# Antibody edits against a Kunitz-type inhibitor

The target is the LmKTT-1c-like Kunitz-type serine protease inhibitor from Galleria mellonella, possibly just one domain of it.

Target sequence: MYKLIVLMAFLFLHATACDDDDEDDDEPDICNLRLDVGSGSESITRYGFIGSRGCIPFTYKGNGGNANNFSTRSACHRFCIY

The binder is an antibody Fv with a heavy chain (HC) and a light chain (LC), each numbered sequentially.

Starting binder: VH: QVQLQESGPGLVKPSETLSLTCTVSGGSTSTTYYWVGWIRQPPGKGLEWIGSIDPDGSTSYNPSLKSRVTISVDTSKNQFSLKMNSMTAADTAVYYCAREPPLTTGRSGHVSPHMFAYWGQGTLVTVSS VL: QSALTQPPSVSGAPGQRVAISCTGSSANIGAGNDVHWYQQLPRTAPKLLIYGNSERPSGVPDRFSGSQSGTSASLVITGLQPEDEADYFCQSYDDSLKALVFGTGTKVTVL

This is the structural model for those sequences.
């Protein structure tokens, strides 16, 4: 339940960004957040962006963390690379 | 324990291509994600990052060297290769390969990228006519 | 004109404290990019000493500590010992150069 609400909130925040420019840096800084494996005992493959390396896999522990955490590489690419 | 070993010729003529191989042993590369970097050090001078590669073949290069550098991987042999074209005397250096450990956290749970925890012993490459 | 600048040398007597600065910019340390430190003993490969600004790998004595503030970082060695005589390099990522960058290096001499 809460995971879906958080995910939809991130989608809504992104959808309100300006749609026409290269100069506008008001996009969320999600891609600049440091990767965070969170807490817990799970071993879930997720994808996050690192500027020098692109979208890379990391092992997420299941709880917490931040929005630089995508379930697929393509989602990370769409969000952080295009 | 993870070990890295550089191999290749120690002498290269000007304008020729340097070709080095880094063999990684003492760990699993098929199930563990990590980066291998190439770093060089001219005698008596500092360290310069050349480029890095992951097991999937994704590369990141120092833009100052990118036009003449190719890094590749053969995961079946745990081998990482460096090729550098158009060598000059300024490229004389000790060449190291180094491995970033599996992505793990610092105290805050954040991933700390770009650290090289395991280094080869280095191989001196001299560019001389 | 290195992206990360260190003093060329520092020295101290056994048991004393020395500090090594790593001066960067808004494009690297000031952009929030972590600083790593390496120790290079004579004629050997570098060895990771500090990562993530302040974390010590297993096997590194607690007399080595790192910190970061603003656009700069510092490595501190307390209780200086003869085996600490080496070259020390900081390292970070530079957003403008799009490259991993190493500091200019500091030779630590134990008197």
């Amino acid at each position: 339940m809460y995971k879906l609400i958080v995910l939809m909130a991130f989608l809504f925040l992104h959808a309100t960004a300006c749609d026409d420019d290269d100069e506008d840096d008001d996009e969320p800084d999600i891609c600049n957040l440091r990767l965070d494996v969170g807490s817990g005992s799970e071993s879930i493959t997720r994808y996050g962006f690192i500027g020098s390396r692109g979208c890379i896999p990391f092992t997420y522990k299941g709880n917490g963390g931040n929005a630089n955490n995508f379930s697929t590489r393509s989602a990370c690419h769409r969000f952080c690379i295009y | 324990q993870v070990q890295l070993q550089e191999s290749g010729p120690g002498l290269v003529k000007p304008s020729e291509t340097l070709s080095l191989t880094c063999t990684v042993s003492g760990g699993s590369t098929s199930t563990t994600y990590y980066w291998v970097g190439w770093i060089r050090q001219p005698p008596g001078k500092g360290l310069e990052w050349i480029g890095s590669i992951d097991p999937d073949g994704s590369t990141s290069y120092n833009p100052s060297l990118k036009s003449r550098v190719t890094i590749s991987v053969d995961t079946s042999k745990n081998q990482f290769s460096l090729k550098m074209n158009s060598m000059t005397a300024a490229d004389t250096a000790v060449y190291y390969c180094a491995r970033e450990p599996p992505l793990t956290t610092g105290r805050s749970g954040h991933v700390s990228p770009h650290m090289f925890a395991y280094w080869g012993q280095g191989t001196l490459v001299t560019v001389s006519s | 004109q290195s992206a990360l600048t260190q003093p060329p040398s520092v020295s101290g007597a056994p048991g004393q404290r020395v500090a090594i600065s790593c001066t960067g910019s808004s494009a690297n340390i000031g952009a929030g990019n972590d600083v790593h430190w390496y120790q290079q003993l004579p004629r050997t490969a570098p060895k990771l000493l500090i990562y993530g600004n302040s974390e010590r790998p297993s096997g590194v004595p607690d007399r080595f500590s790192g910190s970061q503030s603003g656009t700069s970082a510092s490595l501190v060695i307390t209780g200086l010992q003869p085996e600490d005589e080496a070259d020390y390099f900081c390292q970070s990522y530079d957003d403008s150069l799009k490259a991993l960058v190493f500091g200019t290096g500091t030779k630590v001499t134990v008197l």

The target site spans strand residues I50, R53 and I56 to T59, loop residues R34 to V37, G51 and S52, and helix residue R73. The binder approaches mainly through CDR-H3.

All structures, and all gains or losses in binding, are computed rather than measured. Each round edits the baseline, the best design so far.

## Round 1: HC Y33R + D56V

Problem: What's the likely effect of HC Y33R + D56V?

Solution: Likely a loss in binding. In the baseline, HC Y33 in CDR-H1 rests on target I56 and P57, while HC D56 in CDR-H2 grazes target R73. The variant cannot be placed reliably. Adding positive charge and removing negative charge near an arginine may be unfavorable, but neither edit is tested alone.

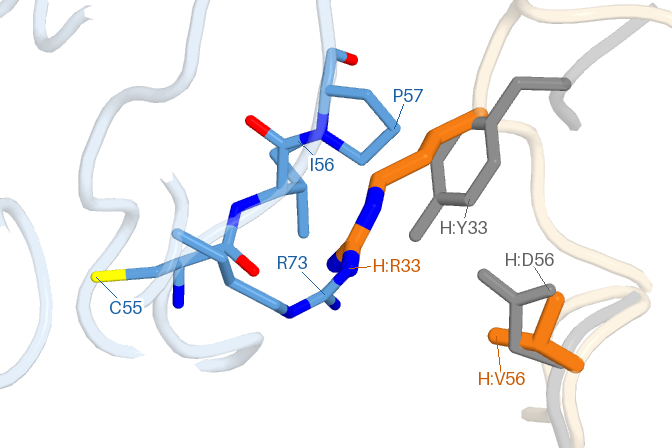
HC Y33R + D56V overlaid on the earlier pose near target I56, P57 and R73, with old side chains gray, new ones orange and target residues blue. Here and below, any dashes link polar atoms that lie close in one sampled model; some don't hold up in repeat predictions, and the text doesn't count them.

## Round 2: HC E100L + G109D + P113Y

Problem: How does HC E100L + G109D + P113Y fare against the baseline?

Solution: It is predicted to fare worse. These CDR-H3 positions originally supply a salt bridge to target R53, a backbone hydrogen bond to V37 and packing on I50, respectively. No dependable pose emerges. Leucine cannot keep the salt bridge, which is one plausible cause.

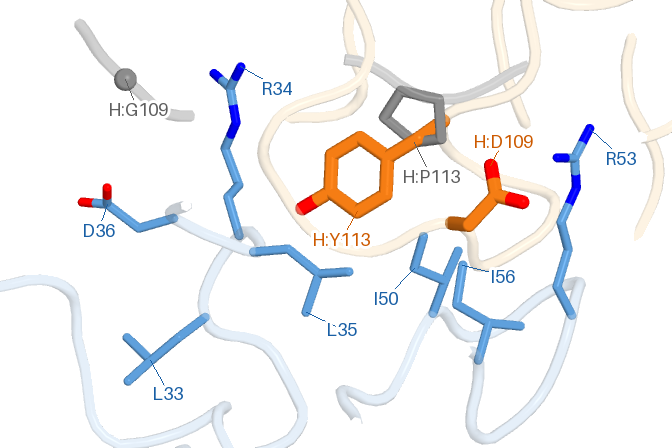
HC P113Y and G109D overlaid on the earlier pose near target D36, I50 and R53.

## Round 3: HC L103Q + H114N

Problem: What happens to binding with HC L103Q + H114N?

Solution: It likely rises sharply, and this becomes the baseline. In CDR-H3, HC L103 lies against target I56, whereas glutamine reaches F58 and T59 and hydrogen-bonds to the T59 backbone. HC H114 hydrogen-bonds to target S52 and leans on R53, whereas asparagine hydrogen-bonds to both. The two amides seem well matched to these polar groups, though their shares of the gain are unknown.

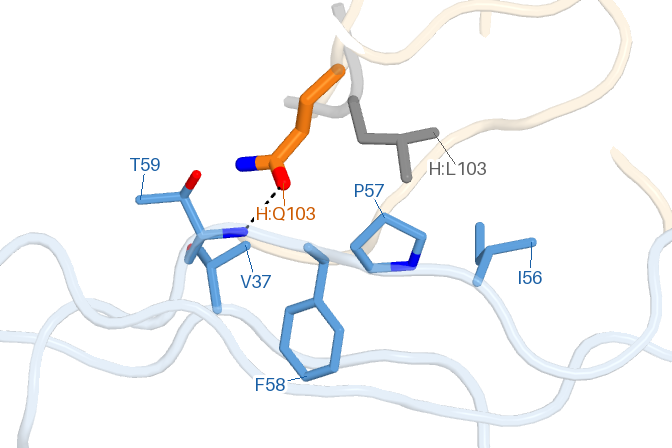
HC L103Q beside target I56, F58 and T59.

## Round 4: HC G109L + LC G32A

Problem: What's the likely effect of HC G109L + LC G32A?

Solution: Likely a large loss. HC 109 keeps its backbone bond to target V37, and LC 32 in CDR-L1 has no lasting target contact before or after. The contacts leave the loss unexplained, although replacing either glycine could strain a loop.

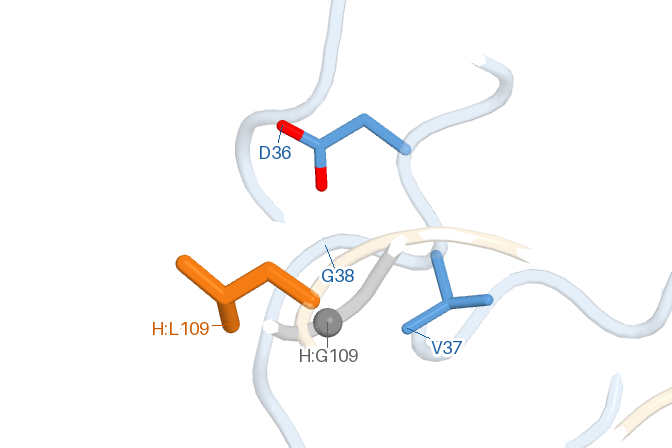
HC G109L beside target D36, V37 and G38.

## Round 5: HC H110Y

Problem: How does HC H110Y compare with the baseline?

Solution: It is predicted to fare better and is carried forward. Both rings at this CDR-H3 position sit against target R34 and D36. With the partners unchanged, the larger tyrosine may simply cover them more fully.

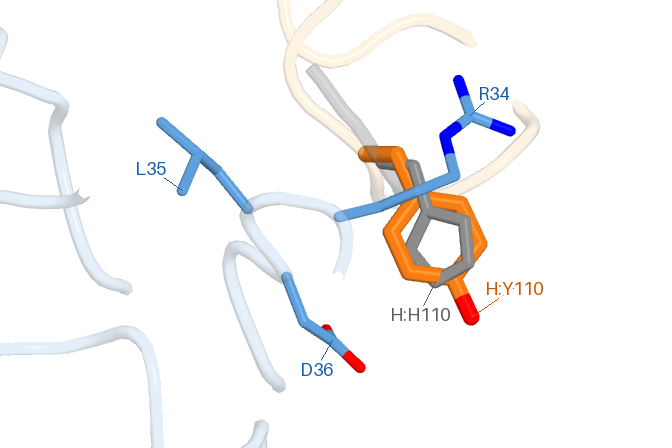
HC H110Y beside target R34, L35 and D36.

## Round 6: HC Y33W

Problem: What happens to binding with HC Y33W?

Solution: It likely stays put, so the baseline stands. Tryptophan keeps tyrosine's contact with target P57 but trades I56 for R73, apparently an even exchange.

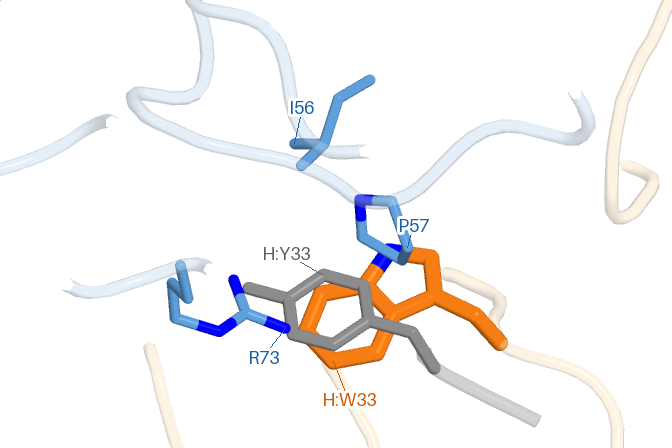
HC Y33W beside target I56, P57 and R73.

## Round 7: HC N114G

Problem: What's the likely effect of HC N114G?

Solution: Likely a large loss. Glycine gives up asparagine's hydrogen bonds to target S52 and R53 and only brushes R53. A new bond from the LC G32 backbone to target R34 does not compensate. This single edit suggests that the amide matters greatly.

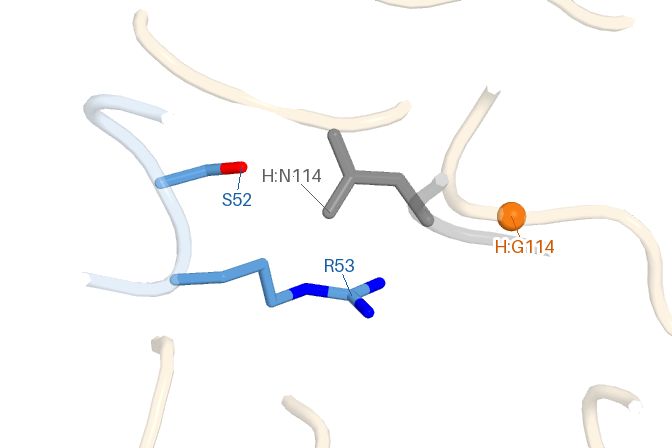
HC N114G beside target S52 and R53.

## Round 8: HC T105V + N114G

Problem: How does HC T105V + N114G fare against the baseline?

Solution: It is predicted to fare worse. HC G114 again lacks both hydrogen bonds, while valine at HC 105 in CDR-H3 touches target V37 as threonine does. The drop is milder than with HC N114G alone, so a nonpolar partner may suit V37, though no new contact shows this.

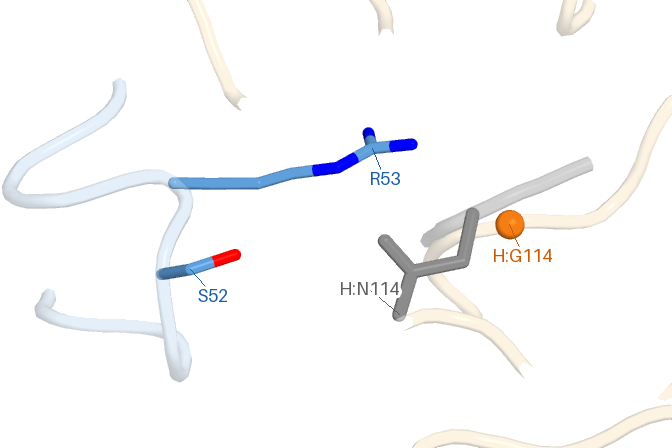
HC N114G beside target S52 and R53.

## Round 9: HC G109Q + N114S

Problem: What happens to binding with HC G109Q + N114S?

Solution: It likely goes down. HC Q109 keeps the backbone bond to target V37, lies against D36, and adds hydrogen bonds to D36 and the G38 backbone. The shorter HC S114 holds target S52 but loses R53, which may outweigh those additions.

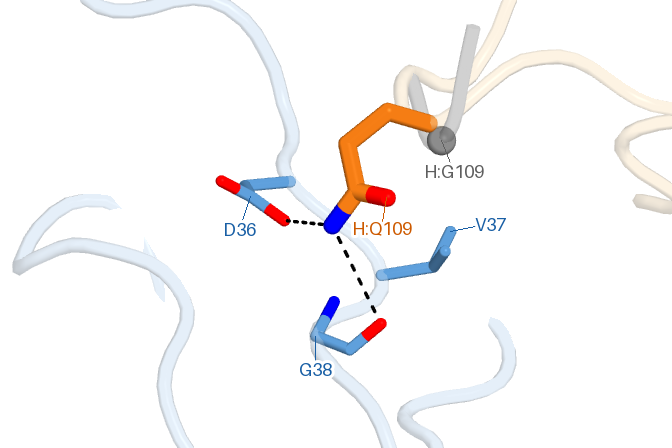
HC G109Q beside target D36, V37 and G38.

## Round 10: HC Y33W + G106L + G109R

Problem: What's the likely effect of HC Y33W + G106L + G109R?

Solution: Likely a gain, and all three edits enter the baseline. HC R109 adds packing and a salt bridge with target D36 while keeping the V37 backbone bond. HC W33 retains target P57 but loses I56. HC 106 in CDR-H3 has no stable target contact as either residue.

Nearby, HC T104 meets target T59, HC N114 settles against R53, and HC T105 leaves V37. This round alone cannot apportion the credit.

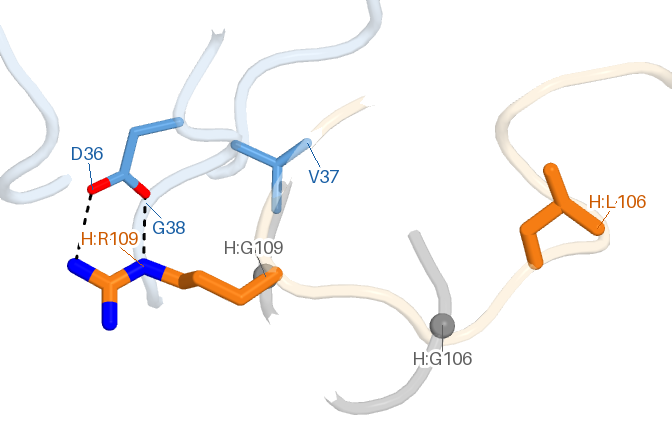
HC G109R and G106L with target D36, V37 and G38.

## Round 11: HC R109G

Problem: How does HC R109G compare with the baseline?

Solution: It is predicted to fare about equally, and the baseline keeps arginine. The salt bridge to target D36 disappears while the V37 backbone bond survives. HC T105 regains target V37 and HC T104 releases T59. The bridge therefore seems dispensable. The previous gain may come from HC G106L, alone or with HC Y33W, perhaps through loop shape.

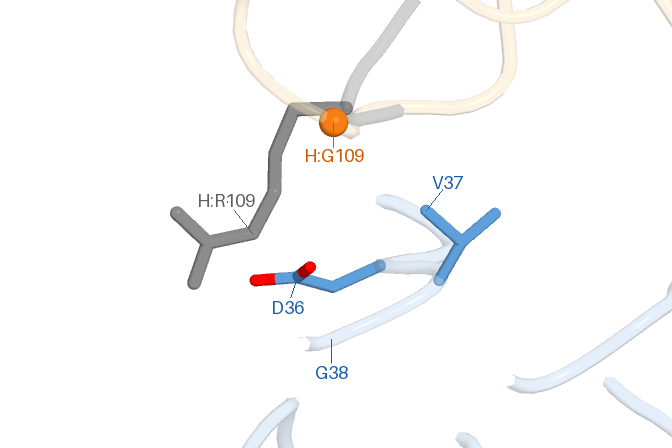
HC R109G beside target D36, V37 and G38.

## Round 12: HC R109G + P113V

Problem: What happens to binding with HC R109G + P113V?

Solution: It likely goes up, giving a new baseline. HC G109 again drops target D36 and keeps V37. Proline at HC 113 touches target I50, whereas valine touches both I50 and R53. The HC V111 backbone gains a bond to target R34 and HC T105 returns to V37, while HC T104 and N114 lose their packing on T59 and R53.

Since HC R109G alone is neutral, valine probably supplies the gain, through a snugger nonpolar fit or a backbone freed from proline's ring.

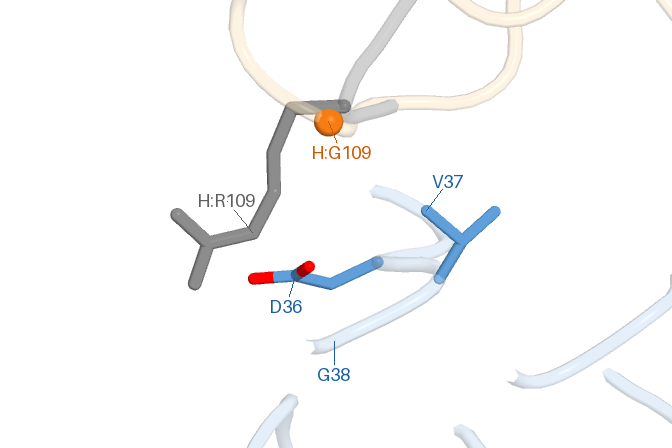
HC R109G beside target D36, V37 and G38.

## Round 13: HC W33L + S58A

Problem: What's the likely effect of HC W33L + S58A?

Solution: Likely no real change, so neither edit is kept. HC W33 covers target I56 and P57 in this baseline, and leucine retains only P57. HC 58 in CDR-H2 makes no consistent contact either way. Covering P57 does not appear to require an aromatic ring.

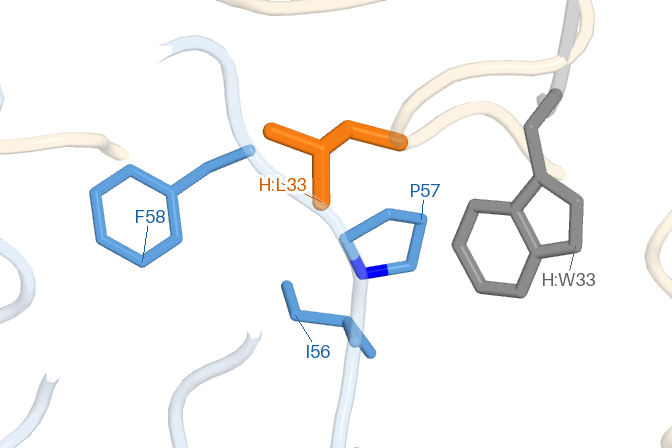
HC W33L near target I56, P57 and F58, with the old binder overlaid on the new pose.

## Round 14: HC Y110D

Problem: How does HC Y110D fare against the baseline?

Solution: It is predicted to fare worse. Tyrosine spans target R34 and D36. Aspartate forms a salt bridge with R34 but puts negative charge beside D36, and renewed packing of HC Q103 on target T59 does not rescue it. A neutral ring seems to suit these opposite charges better.

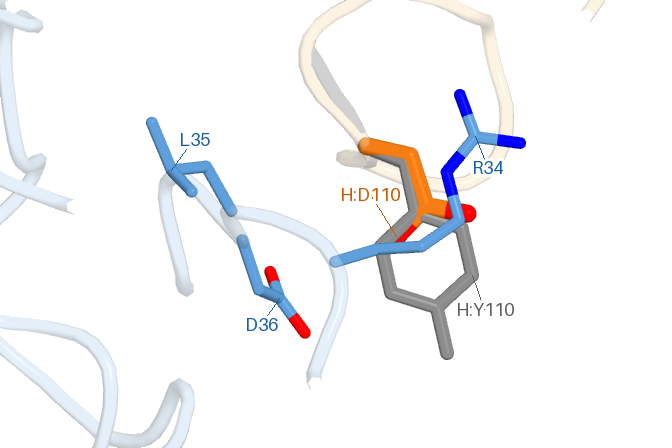
HC Y110D beside target R34, L35 and D36.

## Round 15: HC E100P + Y110F

Problem: What happens to binding with HC E100P + Y110F?

Solution: It likely falls steeply, and the modelled pose is unreliable. Proline removes the charge that pairs with target R53 and may distort CDR-H3. Phenylalanine removes only a hydroxyl from the ring that covers target R34 and D36. HC E100P is the likelier cause, but it is not isolated.

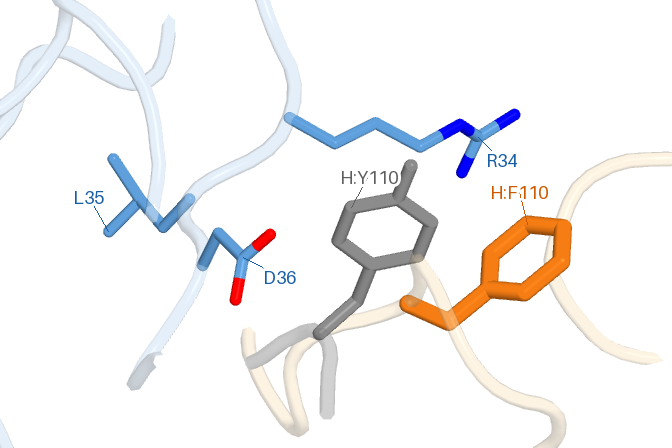
HC Y110F with target R34, L35 and D36.

## Round 16: HC T105E + G109R + Y110P

Problem: What's the likely effect of HC T105E + G109R + Y110P?

Solution: Likely a large loss. HC E105 abandons target V37. HC R109 makes a salt bridge with target D36 and engages G38, but loses the V37 backbone bond. HC P110 keeps target R34 and drops D36, while HC N114 gains packing on R53. Losing both holds on V37 and the tyrosine ring may cost more than these additions return.

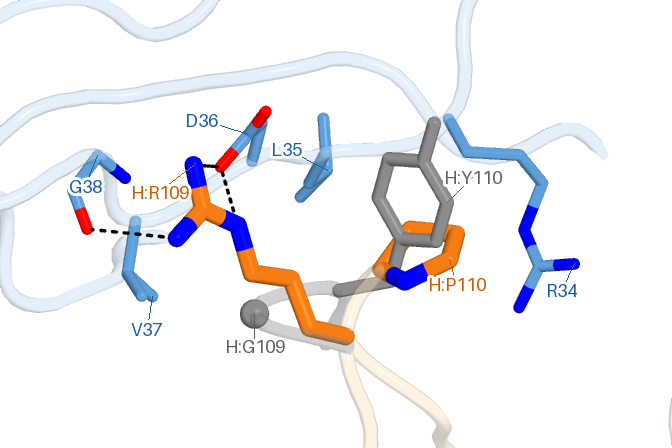
HC G109R and Y110P beside target R34, D36, V37 and G38.

## Round 17: HC S112K + V113I

Problem: How does HC S112K + V113I compare with the baseline?

Solution: It is predicted to fare far worse. HC S112 in CDR-H3 only skims target R34, and lysine brings a like charge close to it. HC I113 keeps valine's contacts with target I50 and R53. HC T105 loses target V37, and HC V111 loses its bond to R34. Repulsion is a plausible cause, though isoleucine's extra bulk may contribute.

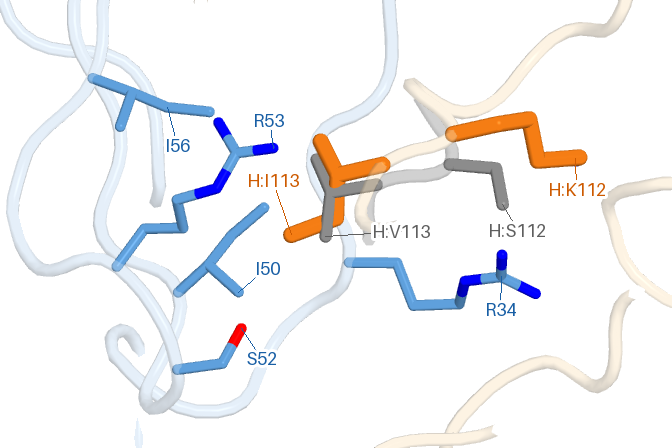
HC V113I and S112K beside target R34, I50 and R53.

## Round 18: HC E100D + N114S + LC D34Y

Problem: What happens to binding with HC E100D + N114S + LC D34Y?

Solution: It likely drops sharply. HC D100 preserves the salt bridge to target R53, but HC S114 bonds only to S52. In CDR-L1, LC Y34 replaces a salt bridge to target R34 with a hydrogen bond and packing, and HC V111 loses its R34 bond. New contacts from LC G32 to target R34 and LC Y93 to G51 do not compensate. Both target arginines appear less well satisfied.

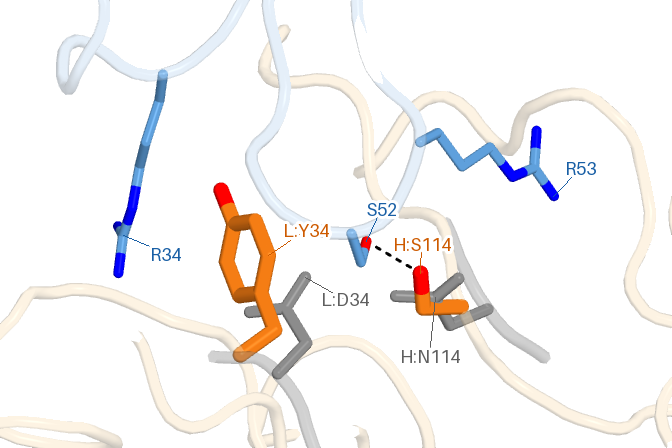
HC N114S and LC D34Y beside target R34, S52 and R53.

## The resulting design

The best design comes from round 12 and carries HC Y33W + L103Q + G106L + H110Y + P113V + H114N. It is predicted to bind far better than the start, with a confidently modelled interface.

Final binder: VH: QVQLQESGPGLVKPSETLSLTCTVSGGSTSTTWYWVGWIRQPPGKGLEWIGSIDPDGSTSYNPSLKSRVTISVDTSKNQFSLKMNSMTAADTAVYYCAREPPQTTLRSGYVSVNMFAYWGQGTLVTVSS VL: QSALTQPPSVSGAPGQRVAISCTGSSANIGAGNDVHWYQQLPRTAPKLLIYGNSERPSGVPDRFSGSQSGTSASLVITGLQPEDEADYFCQSYDDSLKALVFGTGTKVTVL

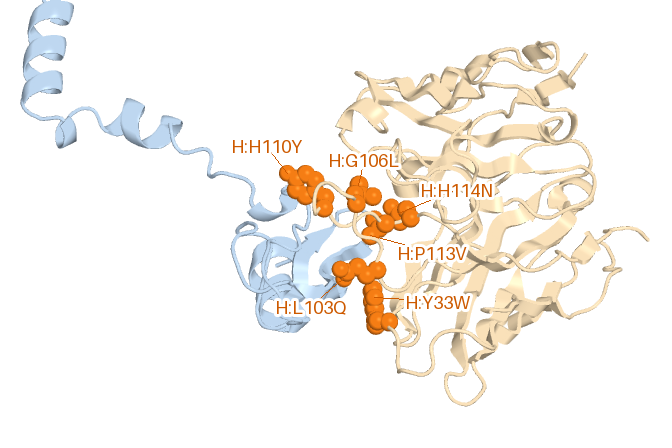
The whole final complex, with the target pale blue, the binder pale orange and side chains that differ from the start as orange spheres.

## What this target wants

The predictions favor surrounding two target arginines. Target R53 takes an acid at HC 100, packing from HC W35 and V113, and an asparagine at HC 114 that also bonds to target S52. Target R34 takes an acid at LC 34, a backbone bond from HC V111 and a neutral ring at HC 110, preferably tyrosine.

Around these, the models favor backbone pairing from HC G109 and V111 to target V37 and L35, a compact nonpolar residue at HC 113 against target I50, and a small uncharged one at HC 105 against target V37. Glutamine at HC 103 reaches the target T59 backbone, and tyrosine, tryptophan or leucine at HC 33 can cover target P57. Leucine at HC 106 may help indirectly.

The predictions argue against shrinking HC N114 or placing an acid at HC 110. With less certainty, because the edits come in groups, they also disfavor removing the acids at HC 100 and LC 34 or adding positive charge at HC 112. A salt bridge to target D36 brings no predicted benefit by itself.